# Side-chain replacements in a minibinder against a capsid protein

Target, a capsid protein: MIDKRLLTDTVTVSLAGEKDKWGKITYKEPFEIKFVRFDRSSIDKTTNTQSLTNITRNKSGTLFIYPKFNNVVVVDDSWLQANIKDKHGDYKVISFETNYFGNKVFSYELTVI

Starting binder: DIYRPIRRHIRAARGNRRRLRTWVEVAREYYEREGDTPLLRMVLEEVLHYLSGEPPSRFAGMSVEEMLREAERLL

Predicted starting complex, target first:
């Protein structure tokens, strides 16, 4: 079902390094990933409708990576706090999910802000 | 389970007619190769939900051909 026509985005990933003495994140050498889907305007309205005191929004997104089209990419905890850059801006990885089909990874889904 | 992540990928196309059109094109080609499958039905019900605003369950009684034609009409 997943086809390259659904995967038209390219992003640049900079994994987080050690924090400096001021607590500021440093970044490792950036690398490019092609044939991904990056939906940087994916605001889930149903996620925020129940709490008026905690309405936060504006900049969020979802990055879909499929090993079928990126077989050398392995998403793990080293991707937390990573910088994701596209043509329109920079985003921070706050979480990810790994989805399996049998024993193999089907997809990674990264949540960014 | 590949159903949940695929459903989330379709949801990410919500409000984006160009991306929903791509899903319909992929679904039609999949239908021509694989026929009527539970995965294809889920994809079409979700795409129709985002194209029409109607709940996916409204389309559960339609054939795959009917769902494809309706999705193509709504584009």
């Amino acid at each position: 079902m997943i086809d390259k026509r659904l995967l038209t985005d390219t992003v640049t990933v900079s994994l987080a390094g050690e924090k400096d003495k001021w607590g500021k994140i440093t970044y490792k050498e950036p690398f490019e990933i092609k044939f991904v889907r990056f939906d940087r305007s994916s605001i889930d309205k149903t996620t925020n409708t129940q709490s008026l005191t905690n309405i936060t929004r504006n900049k969020s997104g979802t990055l879909f990576i499929y090993p079928k089209f990126n077989n050398v990419v392995v998403v793990d905890d080293s991707w937390l706090q990573a910088n994701i850059k596209d043509k329109h801006g920079d985003y921070k990885v706050i979480s990810f999910e790994t989805n399996y089909f049998g024993n193999k990874v089907f997809s990674y889904e990264l949540t960014v802000i | 389970d590949i159903y949940r992540p695929i459903r989330r990928h379709i949801r990410a196309a919500r409000g984006n007619r160009r991306r929903l059109r791509t899903w319909v094109e992929v679904a039609r080609e999949y239908y021509e190769r694989e026929g009527d499958t539970p995965l294809l039905r889920m994809v079409l019900e979700e795409v129709l939900h985002y194209l029409s605003g109607e709940p996916p369950s409204r389309f559960a009684g339609m054939s795959v051909e009917e769902m494809l034609r309706e999705a193509e009409r709504l584009l």

All structures and binding outcomes described here were computed by a model, and none was measured.

Design 1. In the R8L/A13G/V26Y variant, the predicted interaction was greatly weakened relative to the starting binder, the first working design. On binder helix 1, Arg8 had formed salt bridges with target Glu97 and Glu109, which leucine cannot do, while Ala13 had only grazed the target. On helix 2, Val26 had rested against target Met1 and Asp3. No reliable pose emerged, so lost charge and crowding by tyrosine remained only possible causes.

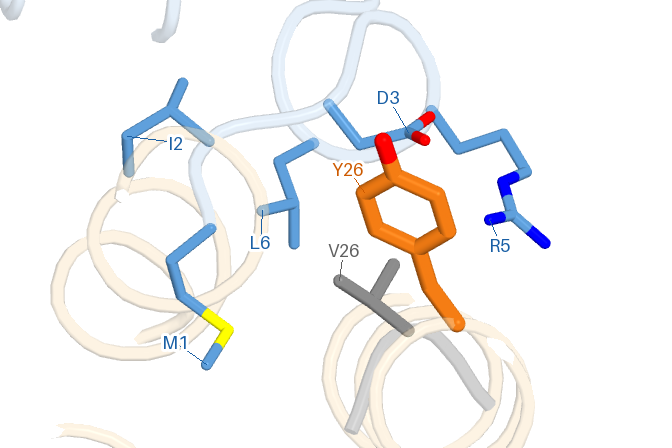
V26Y is overlaid on the earlier pose near target Met1, Asp3 and Leu6, with the old side chain gray, the new one orange and target residues blue. The close-ups each come from a single predicted structure, whose polar contacts are dashed; the discussion ignores those that don't recur across predictions.

Design 2. With D1F/P5Y/E29W, the binder was predicted to bind far worse. Binder Asp1 had shared a backbone hydrogen bond with target Tyr100, Pro5 had lain against target Asn99 and Phe106, and Glu29 had paired with target Arg5. Three large aromatic side chains may have fitted these sites poorly, but the variant could not be placed with confidence.

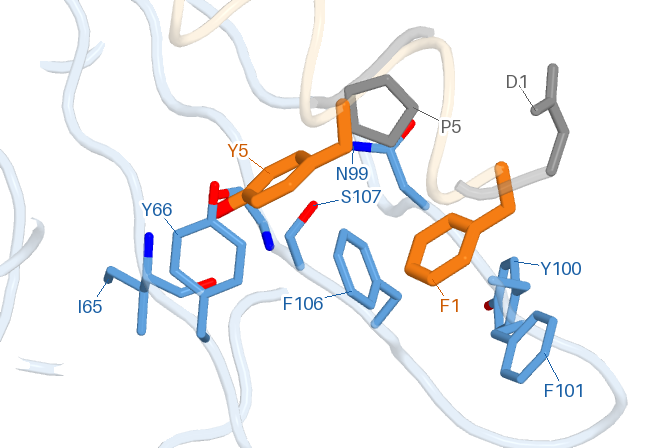
P5Y and D1F are overlaid on the earlier pose near target Asn99, Tyr100 and Phe106.

Design 3. Carrying P5I/E29W/L40F, the binder was expected to attach much less firmly. The replacements again removed the compact proline beside target Phe106 and the carboxylate facing target Arg5, and they enlarged Leu40 of binder helix 3, which had scarcely reached target Met1. The pose was uncertain, and no single replacement could be blamed.

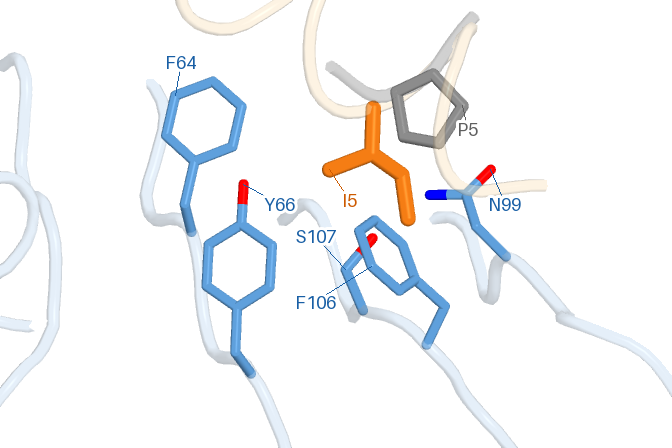
P5I is overlaid on the earlier pose near target Asn99 and Phe106.

Design 4. The R7A variant was modelled as a stronger binder than the working design and took its place. Neither arginine nor alanine at this helix 1 position made steady contact with the target, and the salt bridge from binder Arg4 to target Glu97 was lost. The contacts did not explain the gain, although alanine may have stabilized the helix or eased repulsion among the neighboring arginines.

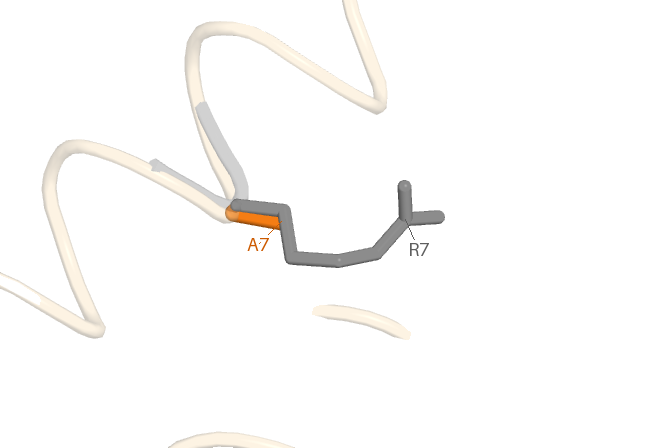
R7A is shown with no target residue close enough to draw.

Design 5. In the R8I/W23F/Y30W variant, the computed interaction was much weaker. Binder Arg8 had bridged target Glu97 and Glu109 and hydrogen-bonded to Asn99, roles that isoleucine cannot fill. Binder Trp23 and Tyr30 had both covered target Met1, with Trp23 also reaching Leu6. Without a dependable pose, the fit of the new rings could not be judged.

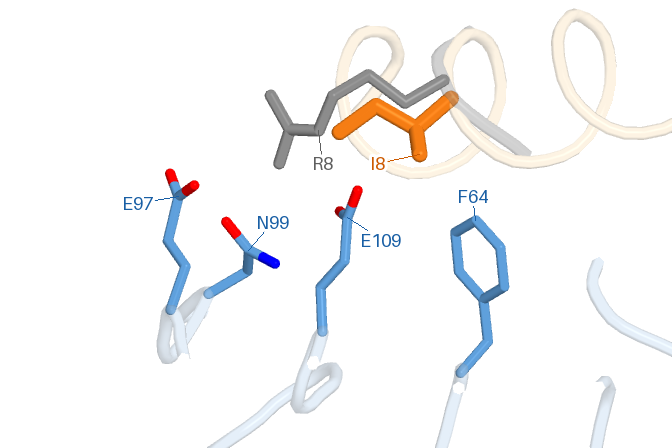
R8I is overlaid on the earlier pose near target Glu97, Asn99 and Glu109.

Design 6. When D1S/R19L/W23Y was made, the binder was predicted to bind about equally well, and the working design was kept. Binder Ser1 lost the backbone bond to target Tyr100, and Tyr23 touched target Leu6 but no longer Met1. On helix 2, Leu19 still lay against target Arg37, giving up a salt bridge to target Asp9 but removing a positive charge from beside Arg37. Gains and losses may have cancelled.

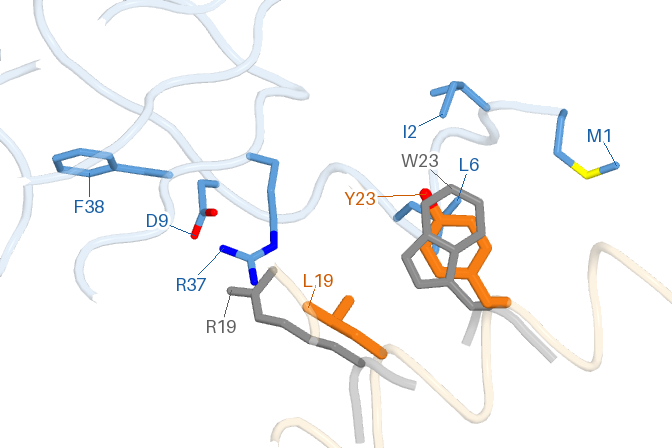
R19L and W23Y are shown with target Met1, Leu6, Asp9 and Arg37.

Design 7. Carrying P5I/R19Q/Y30I, the binder attached far less firmly in the prediction. The original residues had contacted target Asn99 and Phe106 (Pro5), Asp9 and Arg37 (Arg19), and Met1 (Tyr30), whereas the new contacts could not be assigned reliably. This third large loss involving Pro5 suggested that its small ring suited the site, though it had not been replaced alone.

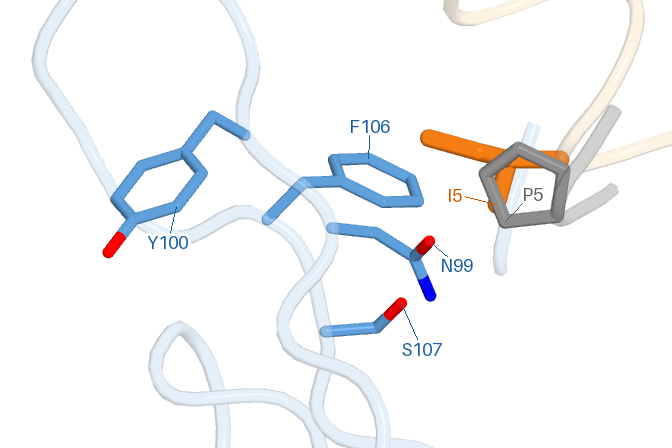
P5I is shown with target Asn99, Tyr100 and Phe106.

Design 8. Built from the working design, the D1M/H9I/L39E variant was predicted to be much the weaker binder. Binder His9 had nestled against target Arg37, Phe64 and Tyr66, making a hydrogen bond to Tyr66 that an isoleucine side chain cannot supply. L39E put a charge where helix 3 had met the nonpolar target Met1. Either could have been costly, but the model gave no trustworthy pose.

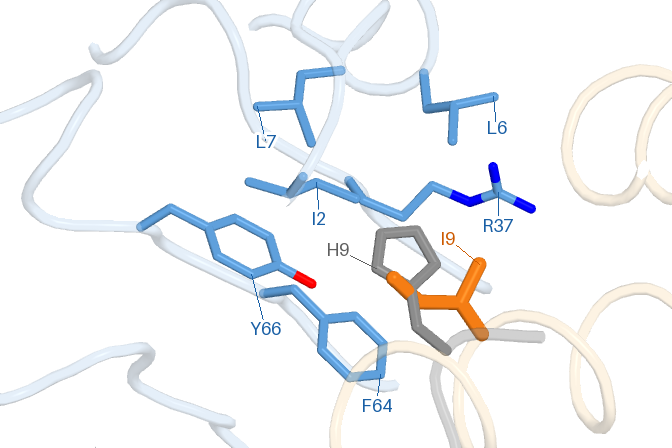
H9I is shown with target Arg37, Phe64 and Tyr66.

Design 9. In the E25N/E29D/Y30A variant, the modelled interaction was sharply weakened. Along binder helix 2, Glu25 had brushed target Arg5, Glu29 had formed a salt bridge with it, and Tyr30 had leaned on target Met1. The shorter side chains may have fallen short of these partners, although the placement was too uncertain to tell.

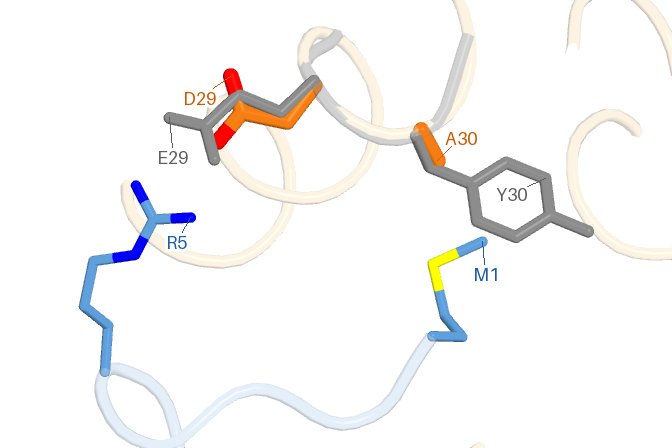
E29D and Y30A are overlaid on the earlier pose near target Met1 and Arg5.

Design 10. With R8K/A13E/W23M, the binder was expected to bind far worse, and no convincing pose was found. Lysine retained the charge of binder Arg8 but lacked the broad guanidinium group suited to spanning target Glu97 and Glu109. Its effect could not be separated from adding an acid near target Arg37 or removing the indole from target Met1 and Leu6.

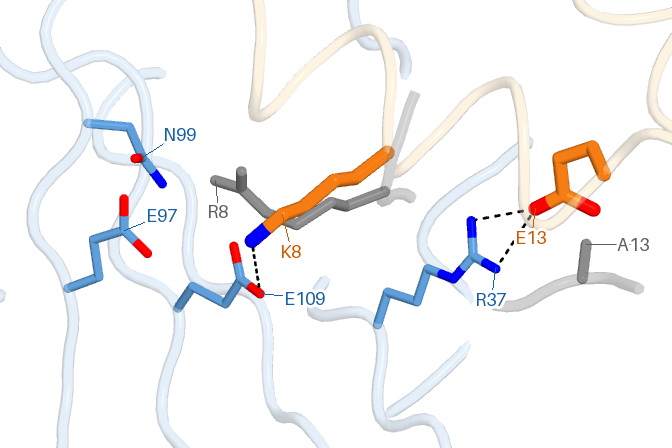
R8K and A13E are shown with target Arg37, Glu97 and Glu109.

Design 11. Carrying R19L/T22V/M42F, the binder was predicted to attach more firmly and became the working design, with R7A retained. Binder Leu19 lost the salt bridge to target Asp9 but stayed against Arg37 without the like charge. Val22 kept threonine's contacts with target Arg5 and Leu6, offering a methyl in place of a hydroxyl. Position 42 on helix 3 had no steady target contact before or after. Elsewhere, binder Glu25 gained a salt bridge to target Arg5 and Trp23 reached target Ile2, while Arg8 lost its hydrogen bond to target Asn99 and Val26 left target Leu6. A less polar helix 2 face plausibly helped, but no replacement was isolated.

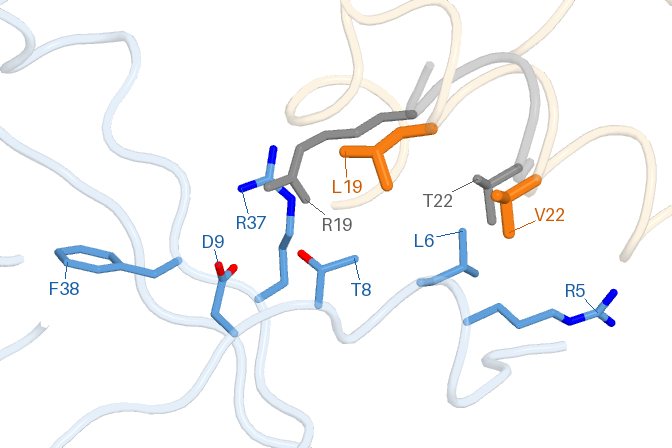
R19L and T22V are shown with target Arg5, Leu6, Asp9 and Arg37.

Design 12. The R8Y/L19D/V22E variant was computed to be a far weaker binder than the new working design. Binder Tyr8 still touched target Phe64 but lost both salt bridges to Glu97 and Glu109. Glu22 kept contact with target Arg5 but not Leu6, His9 parted from target Phe64, and Glu25 lost its bridge to target Arg5. A new salt bridge between binder Asp19 and target Arg37 apparently did not compensate.

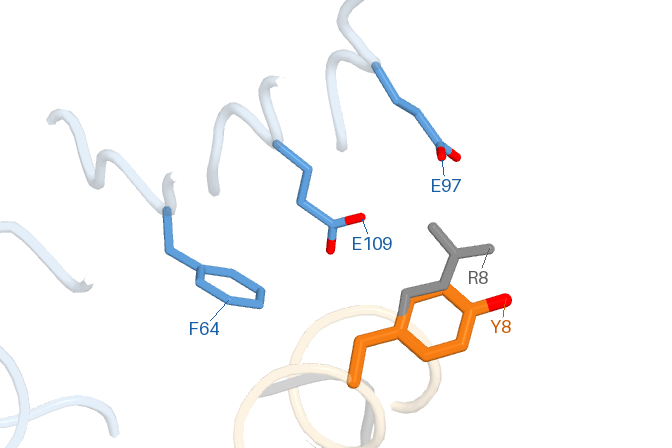
R8Y is shown with target Phe64, Glu97 and Glu109.

Design 13. In the Y30D variant, the predicted interaction was essentially preserved, and the replacement was not adopted. Binder Asp30 touched target Met1 as tyrosine had, Trp23 gained contact with that methionine, and Asp1 lost its backbone bond to target Tyr100. The ring at position 30 thus seemed dispensable, so the earlier losses involving it may have arisen from accompanying replacements.

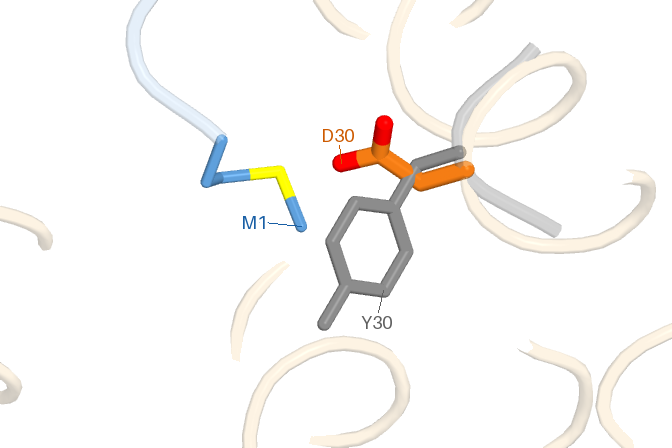
Y30D is shown with target Met1.

Design 14. When D1S was made alone, the binder was predicted to bind far worse. The backbone hydrogen bond from its N-terminal residue to target Tyr100 gave way to a glancing contact. That did not fully explain the result, because designs 6 and 13 lost the same bond without a net penalty. Since design 6 also contained D1S, its cost probably depended on the rest of the sequence.

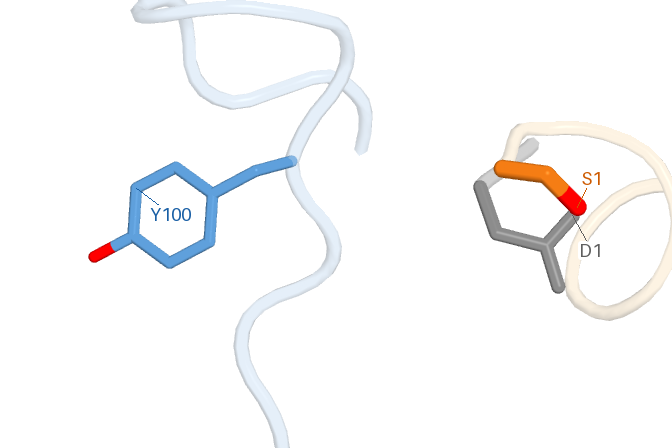
D1S is shown with target Tyr100.

Design 15. Carrying E32Q, the binder was expected to attach with about equal firmness, and the working design stood. Neither the acid nor the amide at this helix 2 position steadily contacted the target. Binder Arg8 regained its hydrogen bond to target Asn99 without evident benefit.

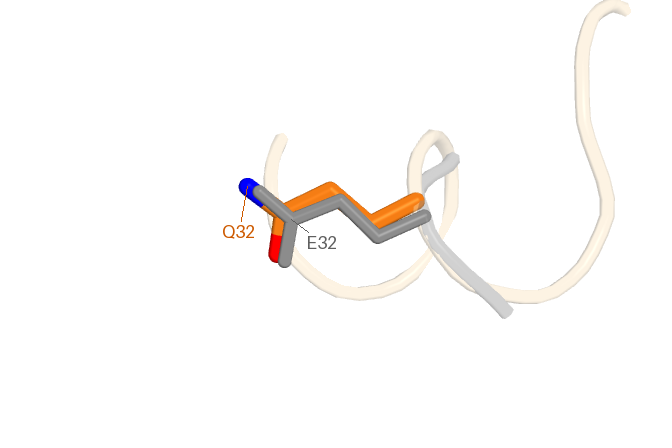
E32Q is shown with no target residue near enough to draw.

Design 16. The L40V variant was modelled as neither a clearly stronger nor a weaker binder and was not carried forward. Both aliphatic side chains only skimmed target Met1, consistent with a peripheral role. Binder Arg8 again picked up target Asn99, while Trp23 lost contact with target Ile2.

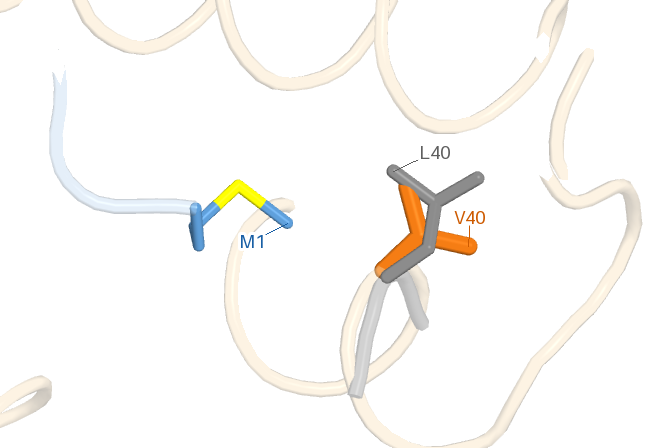
L40V is shown with target Met1.

Design 17. In the R4L variant, the computed interaction was roughly preserved, leaving the working design unchanged. Binder Arg4 had its salt bridge to target Glu97 again in that design, whereas Leu4 made no steady contact. As in design 4, this bridge appeared expendable, perhaps because binder Arg8 engaged the same glutamate.

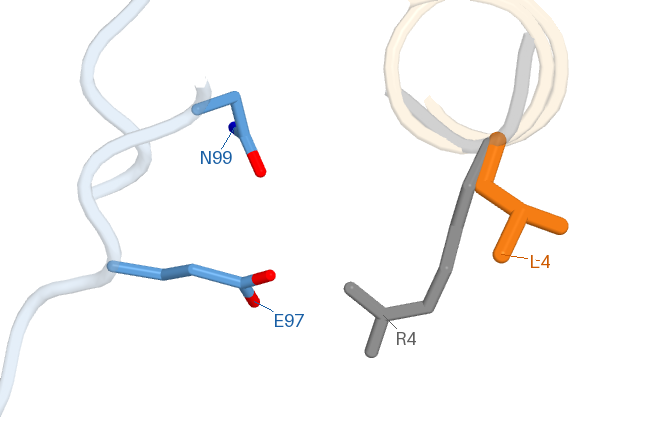
R4L is shown with target Glu97 and Asn99.

Design 18. With V26P, the binder was predicted to bind far worse and could not be positioned reliably. Binder Val26 had sat within helix 2 against target Met1 and Asp3. Proline lacks the backbone NH needed for helical hydrogen bonding, so it probably distorted this part of the binding face.

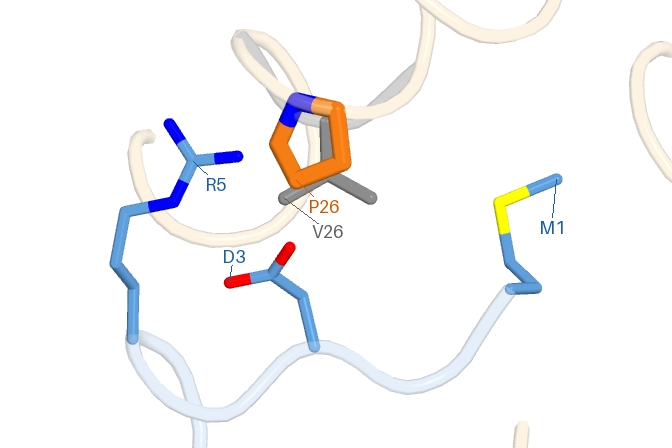
V26P is overlaid on the earlier pose near target Met1, Asp3 and Arg5.

The best overall was design 11, carrying R7A/R19L/T22V/M42F. It was predicted to bind far better than the starting binder, with a confidently modelled interface.

Final binder: DIYRPIARHIRAARGNRRLLRVWVEVAREYYEREGDTPLLRFVLEEVLHYLSGEPPSRFAGMSVEEMLREAERLL

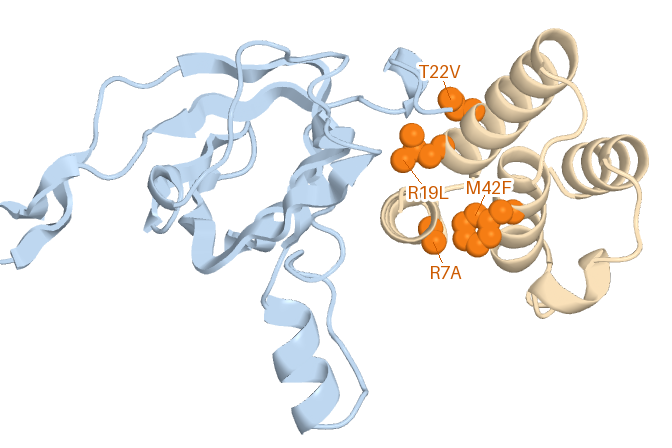
The final complex is shown with the target pale blue, the binder pale orange and the R7A/R19L/T22V/M42F side chains as orange spheres.

The predictions favored a binder that engaged two areas of the target. On helix 1, they favored arginine at position 8 for target Glu97 and Glu109, histidine at 9 for target Phe64 and Tyr66, and compact proline at 5 for target Asn99 and Phe106, although all three preferences were inferred from combined replacements. Binder Ile2 and Ile6 against target Phe106, and Ala12 with its backbone bond to target Arg37, completed this face but were never varied. Aspartate was the safer residue at binder position 1.

On helices 2 and 3, the predictions favored nonpolar side chains (Val22, Trp23, Val26, Leu39 and Val43) around target Met1, Ile2 and Leu6, with leucine at 19 beside target Arg37 and glutamates at 25 and 29 facing target Arg5. Away from the contacts, binder Ala7 was favored, and Phe42 belonged to a favored combination. Binder positions 4, 30, 32 and 40 each tolerated a single replacement. The models argued against proline at position 26, and against combinations that removed Pro5, Arg8 or His9, including those that put acids at positions 19, 22 or 39.